# Side-chain substitutions in an antibody Fv against a UPF0033 domain-containing protein

The target, a UPF0033 domain-containing protein from the TACK group: MSSLKIYKELDLTSSSCAGPIGELSSVIDELRDGEAVKVILGDEATKKDITLWSKKKGLKIVQESQEGSKYVLLISK

The starting Fv (each chain numbered sequentially; H: marks heavy, L: light, and target residues are unprefixed): VH: EVQLVQSGAEVKKPGSSVKVSCKASGYTFTDYYIHWVRQAPGQGLEWIGEISVAYDLTKYNQKFKDRATLTVDKSTSTAYMELSSLRSEDTAVYYCARLDPFSGTGAMDVWGQGTLVTVSS VL: DIQMTQSPSSVSASVGDRVTITCKASQSVRNYLAWYQQKPGKSPKLLIYKGNNRASGVPSRFSDSGSGTDFTLTISSLQPEDFATYFCQQSFSFPLTFGGGTKVEIK

A model of the two together, with the target as the first chain:
Amino acid sequence: MSSLKIYKELDLTSSSCAGPIGELSSVIDELRDGEAVKVILGDEATKKDITLWSKKKGLKIVQESQEGSKYVLLISK
Amino acid sequence: EVQLVQSGAEVKKPGSSVKVSCKASGYTFTDYYIHWVRQAPGQGLEWIGEISVAYDLTKYNQKFKDRATLTVDKSTSTAYMELSSLRSEDTAVYYCARLDPFSGTGAMDVWGQGTLVTVSS
Amino acid sequence: DIQMTQSPSSVSASVGDRVTITCKASQSVRNYLAWYQQKPGKSPKLLIYKGNNRASGVPSRFSDSGSGTDFTLTISSLQPEDFATYFCQQSFSFPLTFGGGTKVEIK
């Protein structure tokens, strides 16, 4: 059952590596239990940086997948 | 002291390739991305691409993606930019610069001294 | 690609003058905007990042204002060492793009 409630979807496929951390940080402050943010990224290096940053912040990467050239993460508290 | 020191100027013929080196010192090489930017004489700055040193992963400006190759050698703390199929419009000063991906700044805080590449027949 | 348009392309100013340089993005870059100083024959030097944060060692006479699409670099009291070319750069999206530059000259 992958019916997590998606609070917000962030399409950052064009964003530079520094931009996604800034965008995600502001959205994470709004998350509640049972909610996730869907993040769409355009390159593997950014996906790895977000993954490491999320772990350091105590966040949970509930799902990760690849849709063509795009990397998709579901991130929750 | 944090430094990026680039290889010396090069004179090249059209159709050839050039490989510019950028040696890093004074910091943990794998903590930063290396960006490459060029500046044609009397003109502005043009972004070529970046390489994640930690992951050895690249992103290119689409203008250069078929001709530019960015690499790193972690054992020597050196980044490289190779540009192939050179044309006269590739004459420029080529810079390497570092960027901290975790700072959230998106800015290049330390630059190499630049490498002049001249393409003439 | 996000186009970065700087104006003026050059400015003549005297020591002690207030100088303002504008940078306009073709679409919002939020606050992901940096300013660089470049002297002849030298590499760019980071002045300001992420809208209004001064890089280490940069004098307080340099400041930035704005967000979104319109940004202004201000030099509150121009000093002899400030005669240089200034560039803005957005880091909101790939490719990273720079403004065309503003040359600040003595006169």
């Amino acid at each position: 059952m992958s019916s997590l409630k998606i609070y917000k979807e962030l399409d950052l496929t064009s964003s530079s590596c520094a931009g996604p951390i800034g965008e995600l940080s502001s959205v994470i402050d709004e998350l509640r239990d049972g909610e996730a943010v869907k993040v769409i990224l355009g390159d593997e290096a950014t996906k790895k940086d977000i993954t490491l940053w999320s772990k350091k912040k105590g966040l949970k990467i509930v799902q990760e997948s690849q849709e063509g050239s795009k990397y998709v993460l579901l991130i929750s508290k | 002291e944090v430094q990026l020191v680039q290889s010396g100027a090069e004179v090249k013929k059209p159709g050839s390739s050039v490989k510019v080196s950028c040696k890093a010192s004074g910091y943990t090489f794998t903590d930063y991305y290396i960006h490459w930017v060029r500046q044609a004489p009397g003109q502005g700055l043009e972004w070529i691409g970046e390489i994640s040193v930690a992951y050895d992963l690249t992103k290119y400006n689409q203008k250069f993606k078929d001709r530019a190759t960015l690499t790193v050698d972690k054992s020597t703390s050196t980044a490289y930019m190779e540009l192939s199929s050179l044309r006269s419009e590739d004459t420029a000063v080529y810079y390497c610069a570092r960027l901290d991906p975790f700072s959230g700044t998106g800015a290049m805080d330390v630059w190499g001294q630049g490498t002049l590449v001249t393409v003439s027949s | 690609d996000i186009q970065m348009t700087q104006s003026p392309s050059s400015v003549s100013a005297s020591v002690g003058d207030r100088v303002t340089i504008t940078c306009k993005a073709s679409q919002s870059v939020r606050n992901y905007l940096a300013w660089y100083q470049q002297k002849p024959g030298k590499s760019p030097k980071l002045l300001i990042y992420k809208g209004n944060n001064r890089a280490s060692g940069v004098p307080s006479r340099f400041s930035d204002s704005g967000s979104g699409t319109d940004f202004t670099l201000t030099i509150s009291s121009l000093q002899p060492e400030d005669f240089a070319t200034y560039f803005c750069q957005q880091s909101f999206s790939f490719p990273l793009t720079f403004g065309g530059g503003t040359k600040v000259e003595i006169k």

All structures and binding outcomes here are computed predictions, not measurements.

## Round 1: H:F102P

Proline replaced H:F102 in CDR-H3, whose ring rested against the target's helical residues D49 and L52. The variant scored below the starting design, which remained the incumbent, or best so far. It could not be placed reliably on the target. Proline probably both shortened the side chain's reach and constrained the loop.

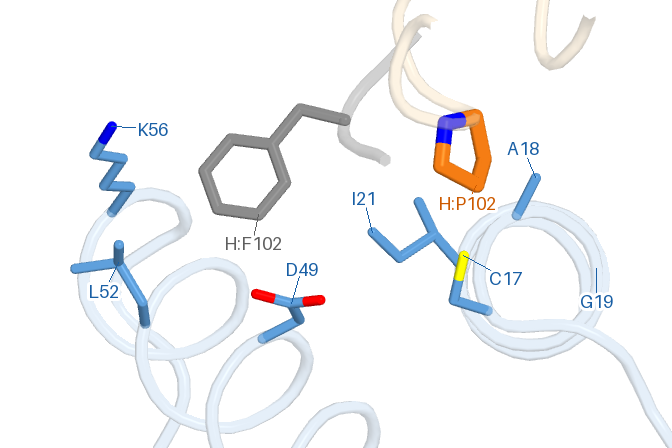
H:F102P overlaid on the incumbent's pose, with the old side chain gray, the new one orange and target residues, including D49 and L52, blue. These views use one predicted model apiece and draw its polar contacts as dashes; the description keeps to bonds found in a majority of the models.

## Round 2: H:Y55K + L:F92N

H:Y55 in CDR-H2 lay against target K48, while L:F92 in CDR-L3 shared a backbone-to-backbone hydrogen bond with S16. The pair brought a predicted loss, with no dependable pose. Lysine beside K48 may have been repelled, but its effect could not be separated from the asparagine's.

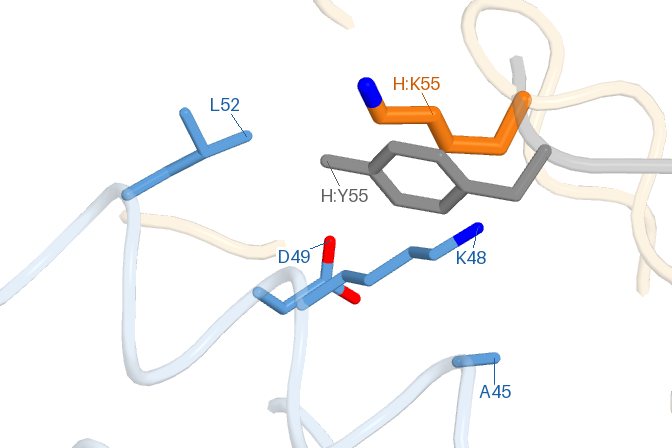
H:Y55K with target A45, K48, D49 and L52.

## Round 3: H:G106Y + L:S91L

H:G106 in CDR-H3 grazed target A18, and the backbone of L:S91 in CDR-L3 hydrogen-bonded to S16. Enlarging both ranked lower. The new contacts were uncertain, though crowding was plausible where such small residues had sat close to the target.

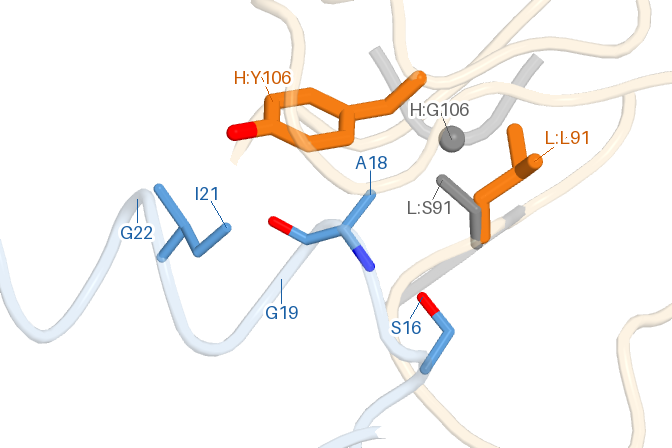
H:G106Y + L:S91L overlaid on the incumbent's pose near target S16, A18 and G19.

## Round 4: L:R30G

L:R30 in CDR-L1 formed a salt bridge with target E23. Glycine produced a predicted loss and left the pose unresolved. Since glycine has no side chain to pair with a carboxylate, this lone substitution suggested that the charge pair mattered, although added loop flexibility could have contributed.

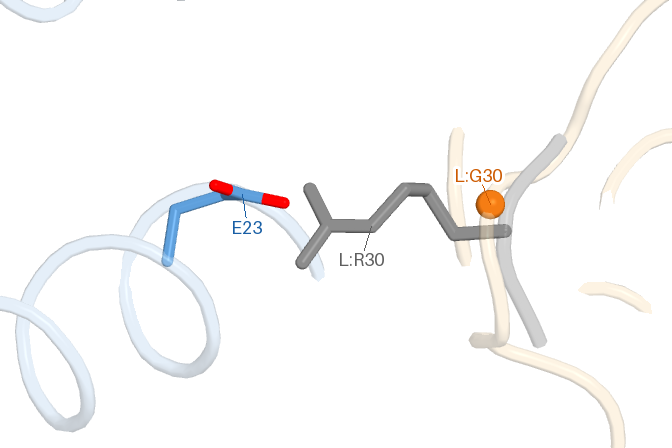
L:R30G with target E23.

## Round 5: H:L57T + H:F102M

H:L57 in CDR-H2 contacted target E44 and A45, and H:F102 contacted D49 and L52. The variant ranked about level and was not kept. Threonine only brushed A45, whereas flexible methionine reached I21 and W53 as well as D49 and L52. Wider packing at one site may have offset thinner packing at the other.

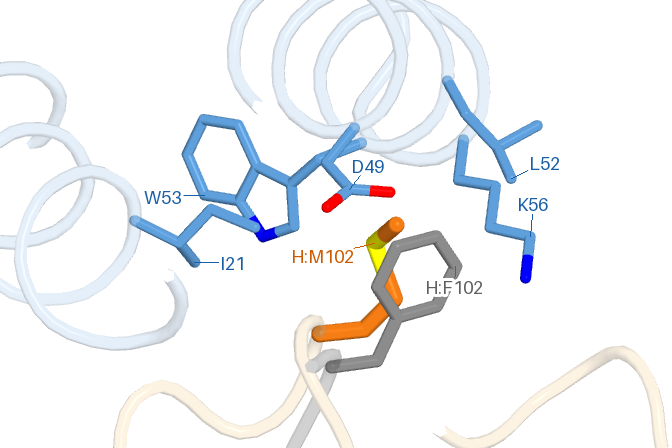
H:F102M with target I21, D49, L52 and W53.

## Round 6: H:Y33I

H:Y33 in CDR-H1 packed against target C17 and hydrogen-bonded to D49. Isoleucine scored below the incumbent, and no trustworthy complex emerged. Being shorter and lacking a hydroxyl, it probably could not stand in for tyrosine at this partly polar, partly nonpolar spot.

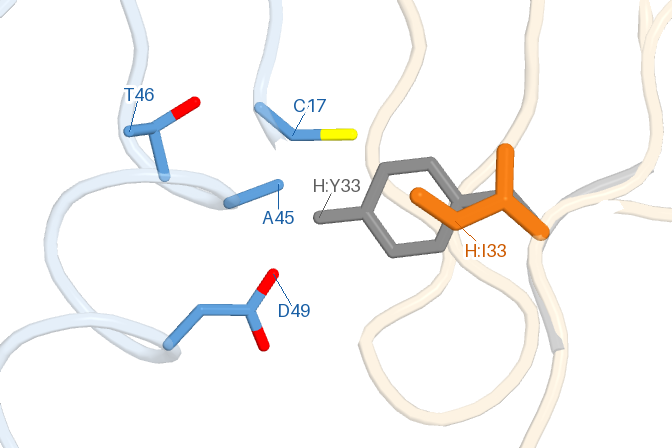
H:Y33I overlaid on the incumbent's pose near target C17 and D49.

## Round 7: L:Y32T + L:S93G

L:Y32 in CDR-L1 covered target G19 and hydrogen-bonded to its backbone; L:S93 in CDR-L3 skimmed S14, S15 and S16. The result was a predicted loss with uncertain geometry. A helical glycine such as G19 leaves room for a ring, which threonine may have failed to fill, but neither substitution was tested alone.

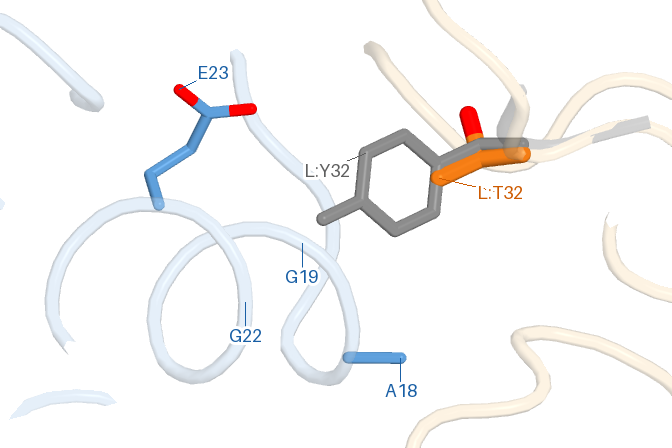
L:Y32T overlaid on the incumbent's pose near target G19, G22 and E23.

## Round 8: H:Y55K + L:S93L

Lysine again replaced H:Y55 beside target K48, while leucine replaced L:S93 at the edge of the S14–S16 loop. This variant ranked lower and lacked a reliable pose. Charge repulsion fitted both lysine variants, though each carried another substitution that could have been responsible.

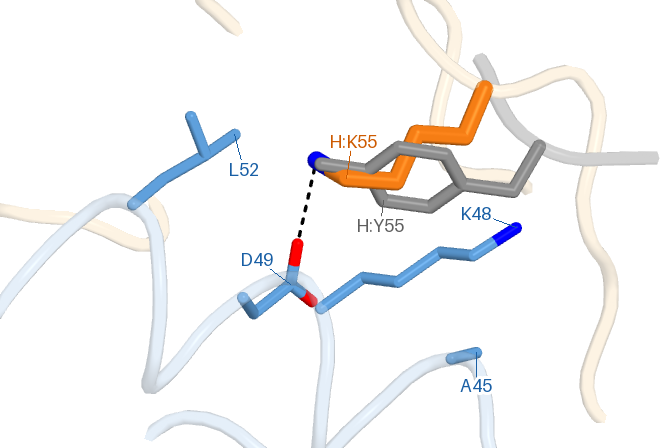
H:Y55K with target K48 and nearby A45, D49 and L52.

## Round 9: L:S91Q + L:F92T

Both L:S91 and L:F92 hydrogen-bonded to target S16 through their backbones. Their replacements scored below the incumbent, with no clear placement. Even backbone bonds depend on side chains, and a longer glutamine beside a branched threonine may have distorted the loop presenting them.

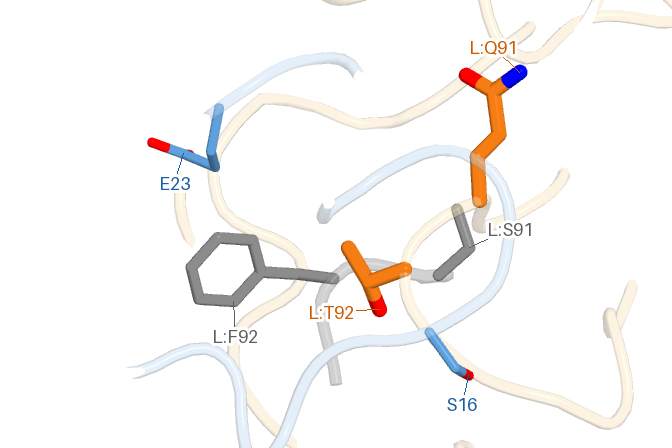
L:S91Q + L:F92T with target S16 and E23.

## Round 10: H:Y55W + H:P101I

H:Y55 leaned on target K48, while H:P101 in CDR-H3 lightly touched C17, A18, I21 and D49. The ranking hardly moved, so the incumbent stayed. Tryptophan packed against K48 and L52 and hydrogen-bonded to D49, and isoleucine met D49 as H:F102 lost it. L:R30 added packing with E23, and L:Y32 a bond to the G22 backbone. These additions did not explain the flat result.

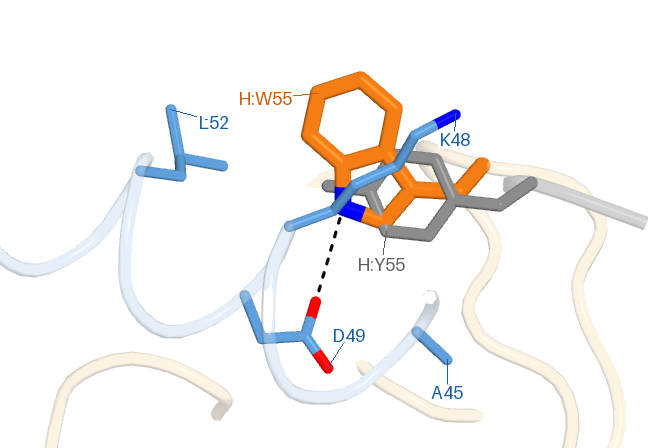
H:Y55W with target K48, D49 and L52.

## Round 11: H:Y55F + L:S93D

H:Y55, against target K48, gave up its hydroxyl, and L:S93, bordering S14–S16, became acidic. A predicted loss followed, without a credible pose. Stripping water from aspartate beside an uncharged loop may have been costly, though the missing hydroxyl could not be excluded.

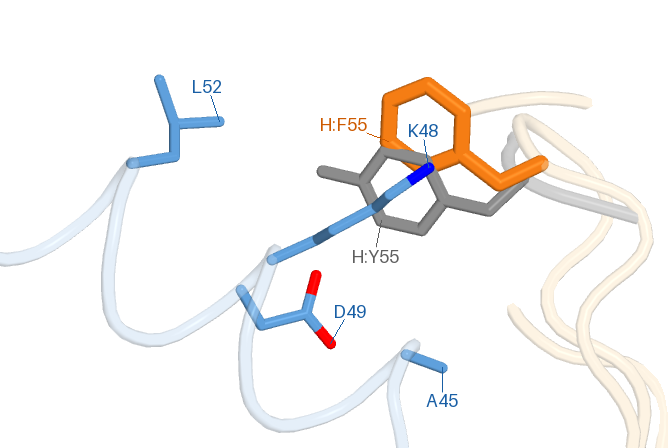
H:Y55F overlaid on the incumbent's pose near target K48 and D49.

## Round 12: H:G104N + L:S93D

H:G104 in CDR-H3 made only glancing contact with target A18, as L:S93 did with S14–S16. The combination ranked lower, and its contacts could not be established. Aspartate had now featured in two losses, but asparagine might also have crowded the target helix.

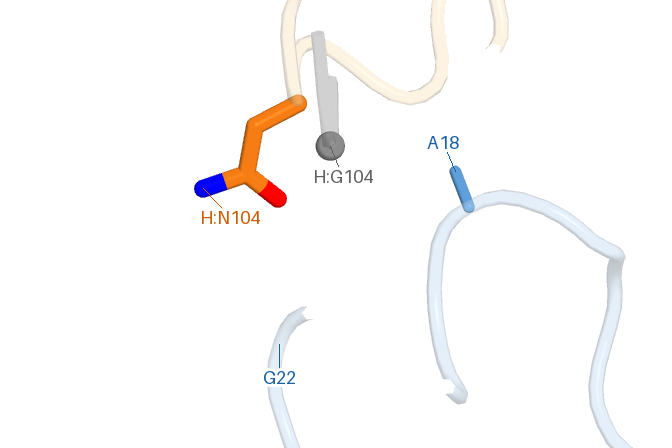
H:G104N overlaid on the incumbent's pose near target A18 and G22.

## Round 13: L:F92W + L:F94Y

In CDR-L3, L:F92 and L:F94 made backbone-to-backbone hydrogen bonds with target S16 and S14, respectively, and L:F94 also lay against S15 and S16. The pair gave a large predicted gain and became the incumbent.

Those contacts survived. Tryptophan added packing against L12 and E23, tyrosine hydrogen-bonded to the C17 backbone, and L:Y32 gained contact with E23. A broader ring and an added hydroxyl apparently extended the interface without disturbing the backbone pairing, though neither could be credited alone.

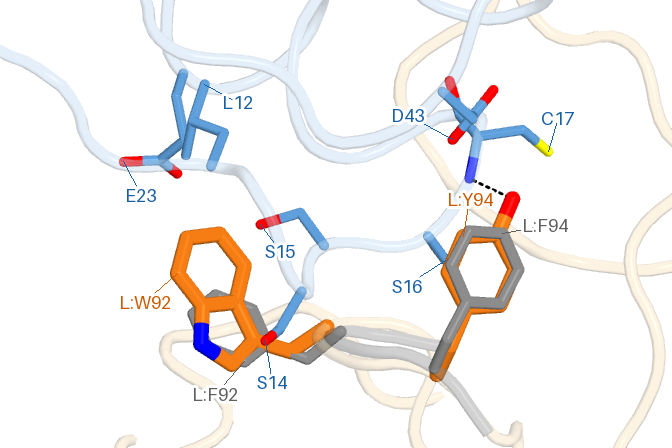
L:F92W + L:F94Y with target L12, S14–C17 and E23.

## Round 14: H:T30D

H:T30 in CDR-H1 had no persistent contact with the target. Aspartate scored about the same as the new incumbent and was not kept. It found no partner either, probably sitting too far away to matter.

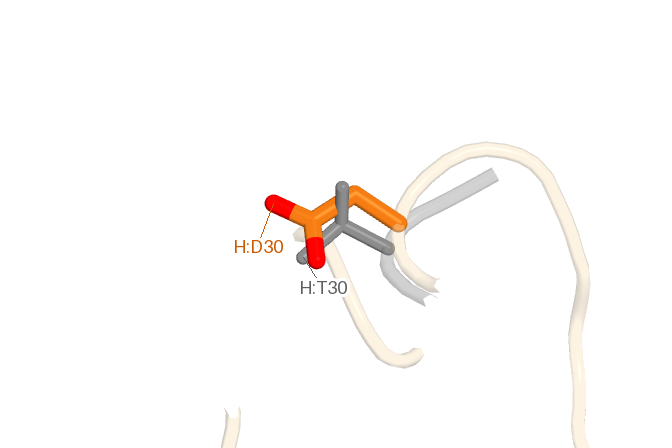
H:T30D, with no target residue close enough to draw.

## Round 15: H:S52H

H:S52 in CDR-H2 just reached target A45. Histidine ranked higher and was carried forward. It packed against A45 and hydrogen-bonded to D49, suggesting that a polar ring bridged a gap serine could not. Nearby, H:K59 gained a salt bridge with D43 and H:L57 met K48, while H:Y55 lost contact with A45 and L:Y32 lost its bond to the G19 backbone.

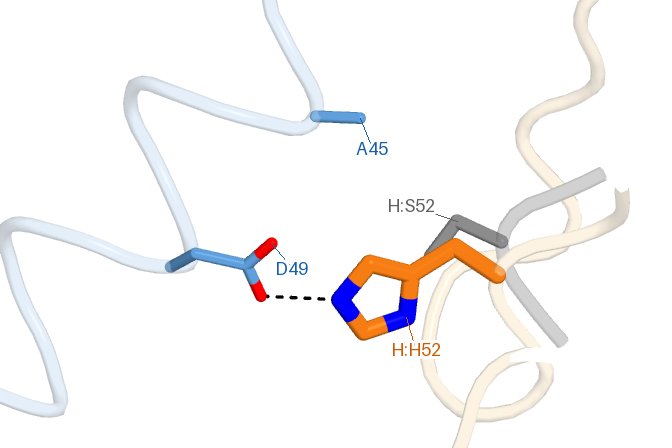
H:S52H with target A45 and D49.

## Round 16: H:Y33H

Histidine replaced H:Y33, which still rested on target C17 and hydrogen-bonded to D49. The predicted loss was large. Histidine kept the bond but lost the C17 packing, and H:P101 no longer pressed against D49. Together with the isoleucine result, this implied that the site needed tyrosine's size and reach, beyond a hydrogen bond alone.

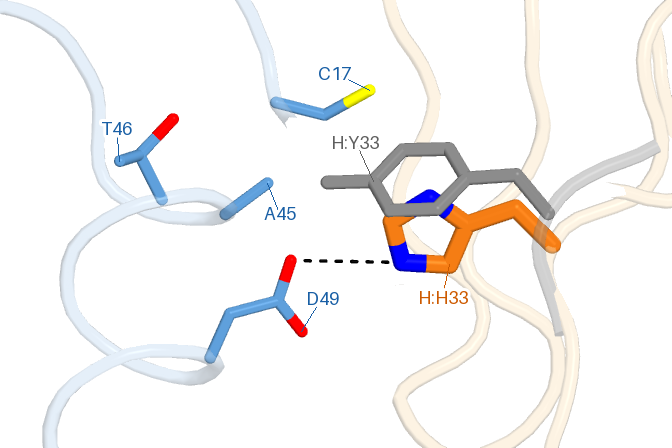
H:Y33H with target C17, A45, T46 and D49.

## Round 17: H:L57V + H:F102M

By now H:L57 contacted target E44, A45 and K48, and H:F102 spanned I21, D49, L52, W53 and K56. The variant roughly tied with the incumbent, which stayed. Valine retained only A45, and methionine all but K56. H:Y33 lost its bond to D49, but new packing of H:H52 on D49 and H:Y55 on A45 may have compensated.

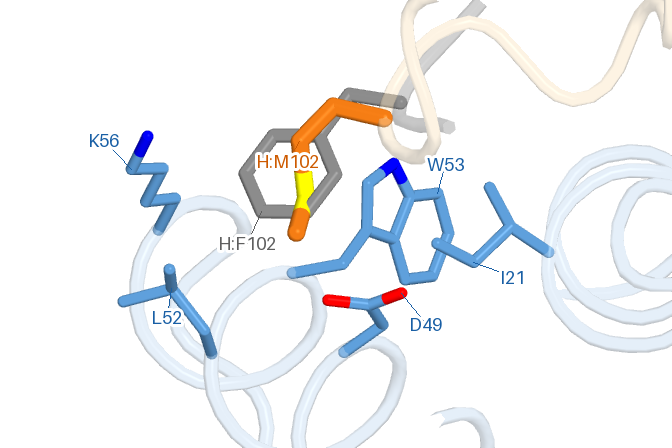
H:F102M with target I21, L52, W53 and K56.

## Round 18: H:Y55L + L:S93T

H:Y55 lay against target K48, and L:S93 grazed S14 and S16. The pair scored above the incumbent and replaced it. Leucine packed against both E44 and K48, whose long side chains offer nonpolar stems, and threonine hydrogen-bonded to the S14 backbone. L:K50 in CDR-L2 also bonded to the G22 backbone. Together, these apparently outweighed the lost packing of H:L57 on K48 and H:F102 on D49.

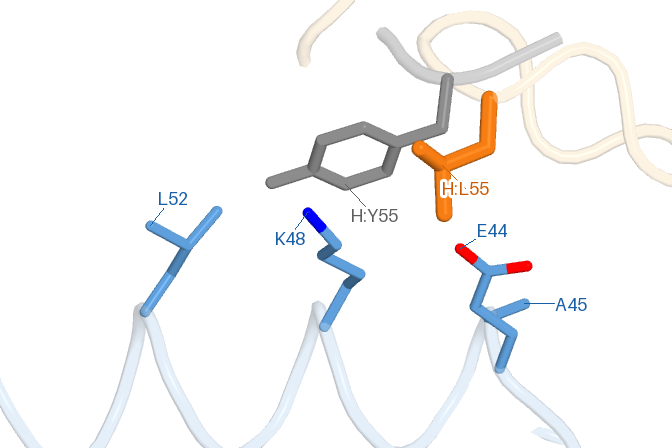
H:Y55L with target E44, A45, K48 and L52.

## H:S52H + H:Y55L + L:F92W + L:S93T + L:F94Y

The best design overall carried these substitutions and ranked far higher than the start: VH: EVQLVQSGAEVKKPGSSVKVSCKASGYTFTDYYIHWVRQAPGQGLEWIGEIHVALDLTKYNQKFKDRATLTVDKSTSTAYMELSSLRSEDTAVYYCARLDPFSGTGAMDVWGQGTLVTVSS VL: DIQMTQSPSSVSASVGDRVTITCKASQSVRNYLAWYQQKPGKSPKLLIYKGNNRASGVPSRFSDSGSGTDFTLTISSLQPEDFATYFCQQSWTYPLTFGGGTKVEIK

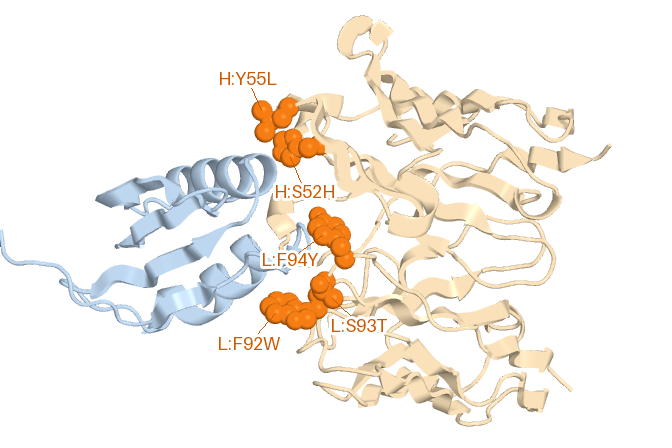
The final complex, with the target pale blue, the binder pale orange and side chains that differ from the start as orange spheres.

## What the predictions favor

Along the target's L12–C17 loop, the predictions favored a CDR-L3 that kept its backbone bonds to S16, with small L:S91, broad L:W92, and hydroxyl-bearing L:T93 and L:Y94. These preferences came from paired substitutions. On the adjoining helix, they favored a positive charge at L:30 for E23 and, less certainly, a ring at L:32 over G19.

Around target D49, they favored tyrosine at H:33, also reaching C17, and a hydrogen-bonding ring at H:52. Leucines at H:55 and H:57 covered E44, A45 and K48, while H:K59 paired with D43. H:102 suited a large hydrophobic side chain against L52 and W53, with methionine apparently tolerated.

The predictions argued against replacing H:Y33 with smaller residues, removing the L:R30 side chain or putting proline at H:102. More tentatively, they disfavored lysine facing K48, aspartate at L:93, and added bulk at L:91, H:104 or H:106.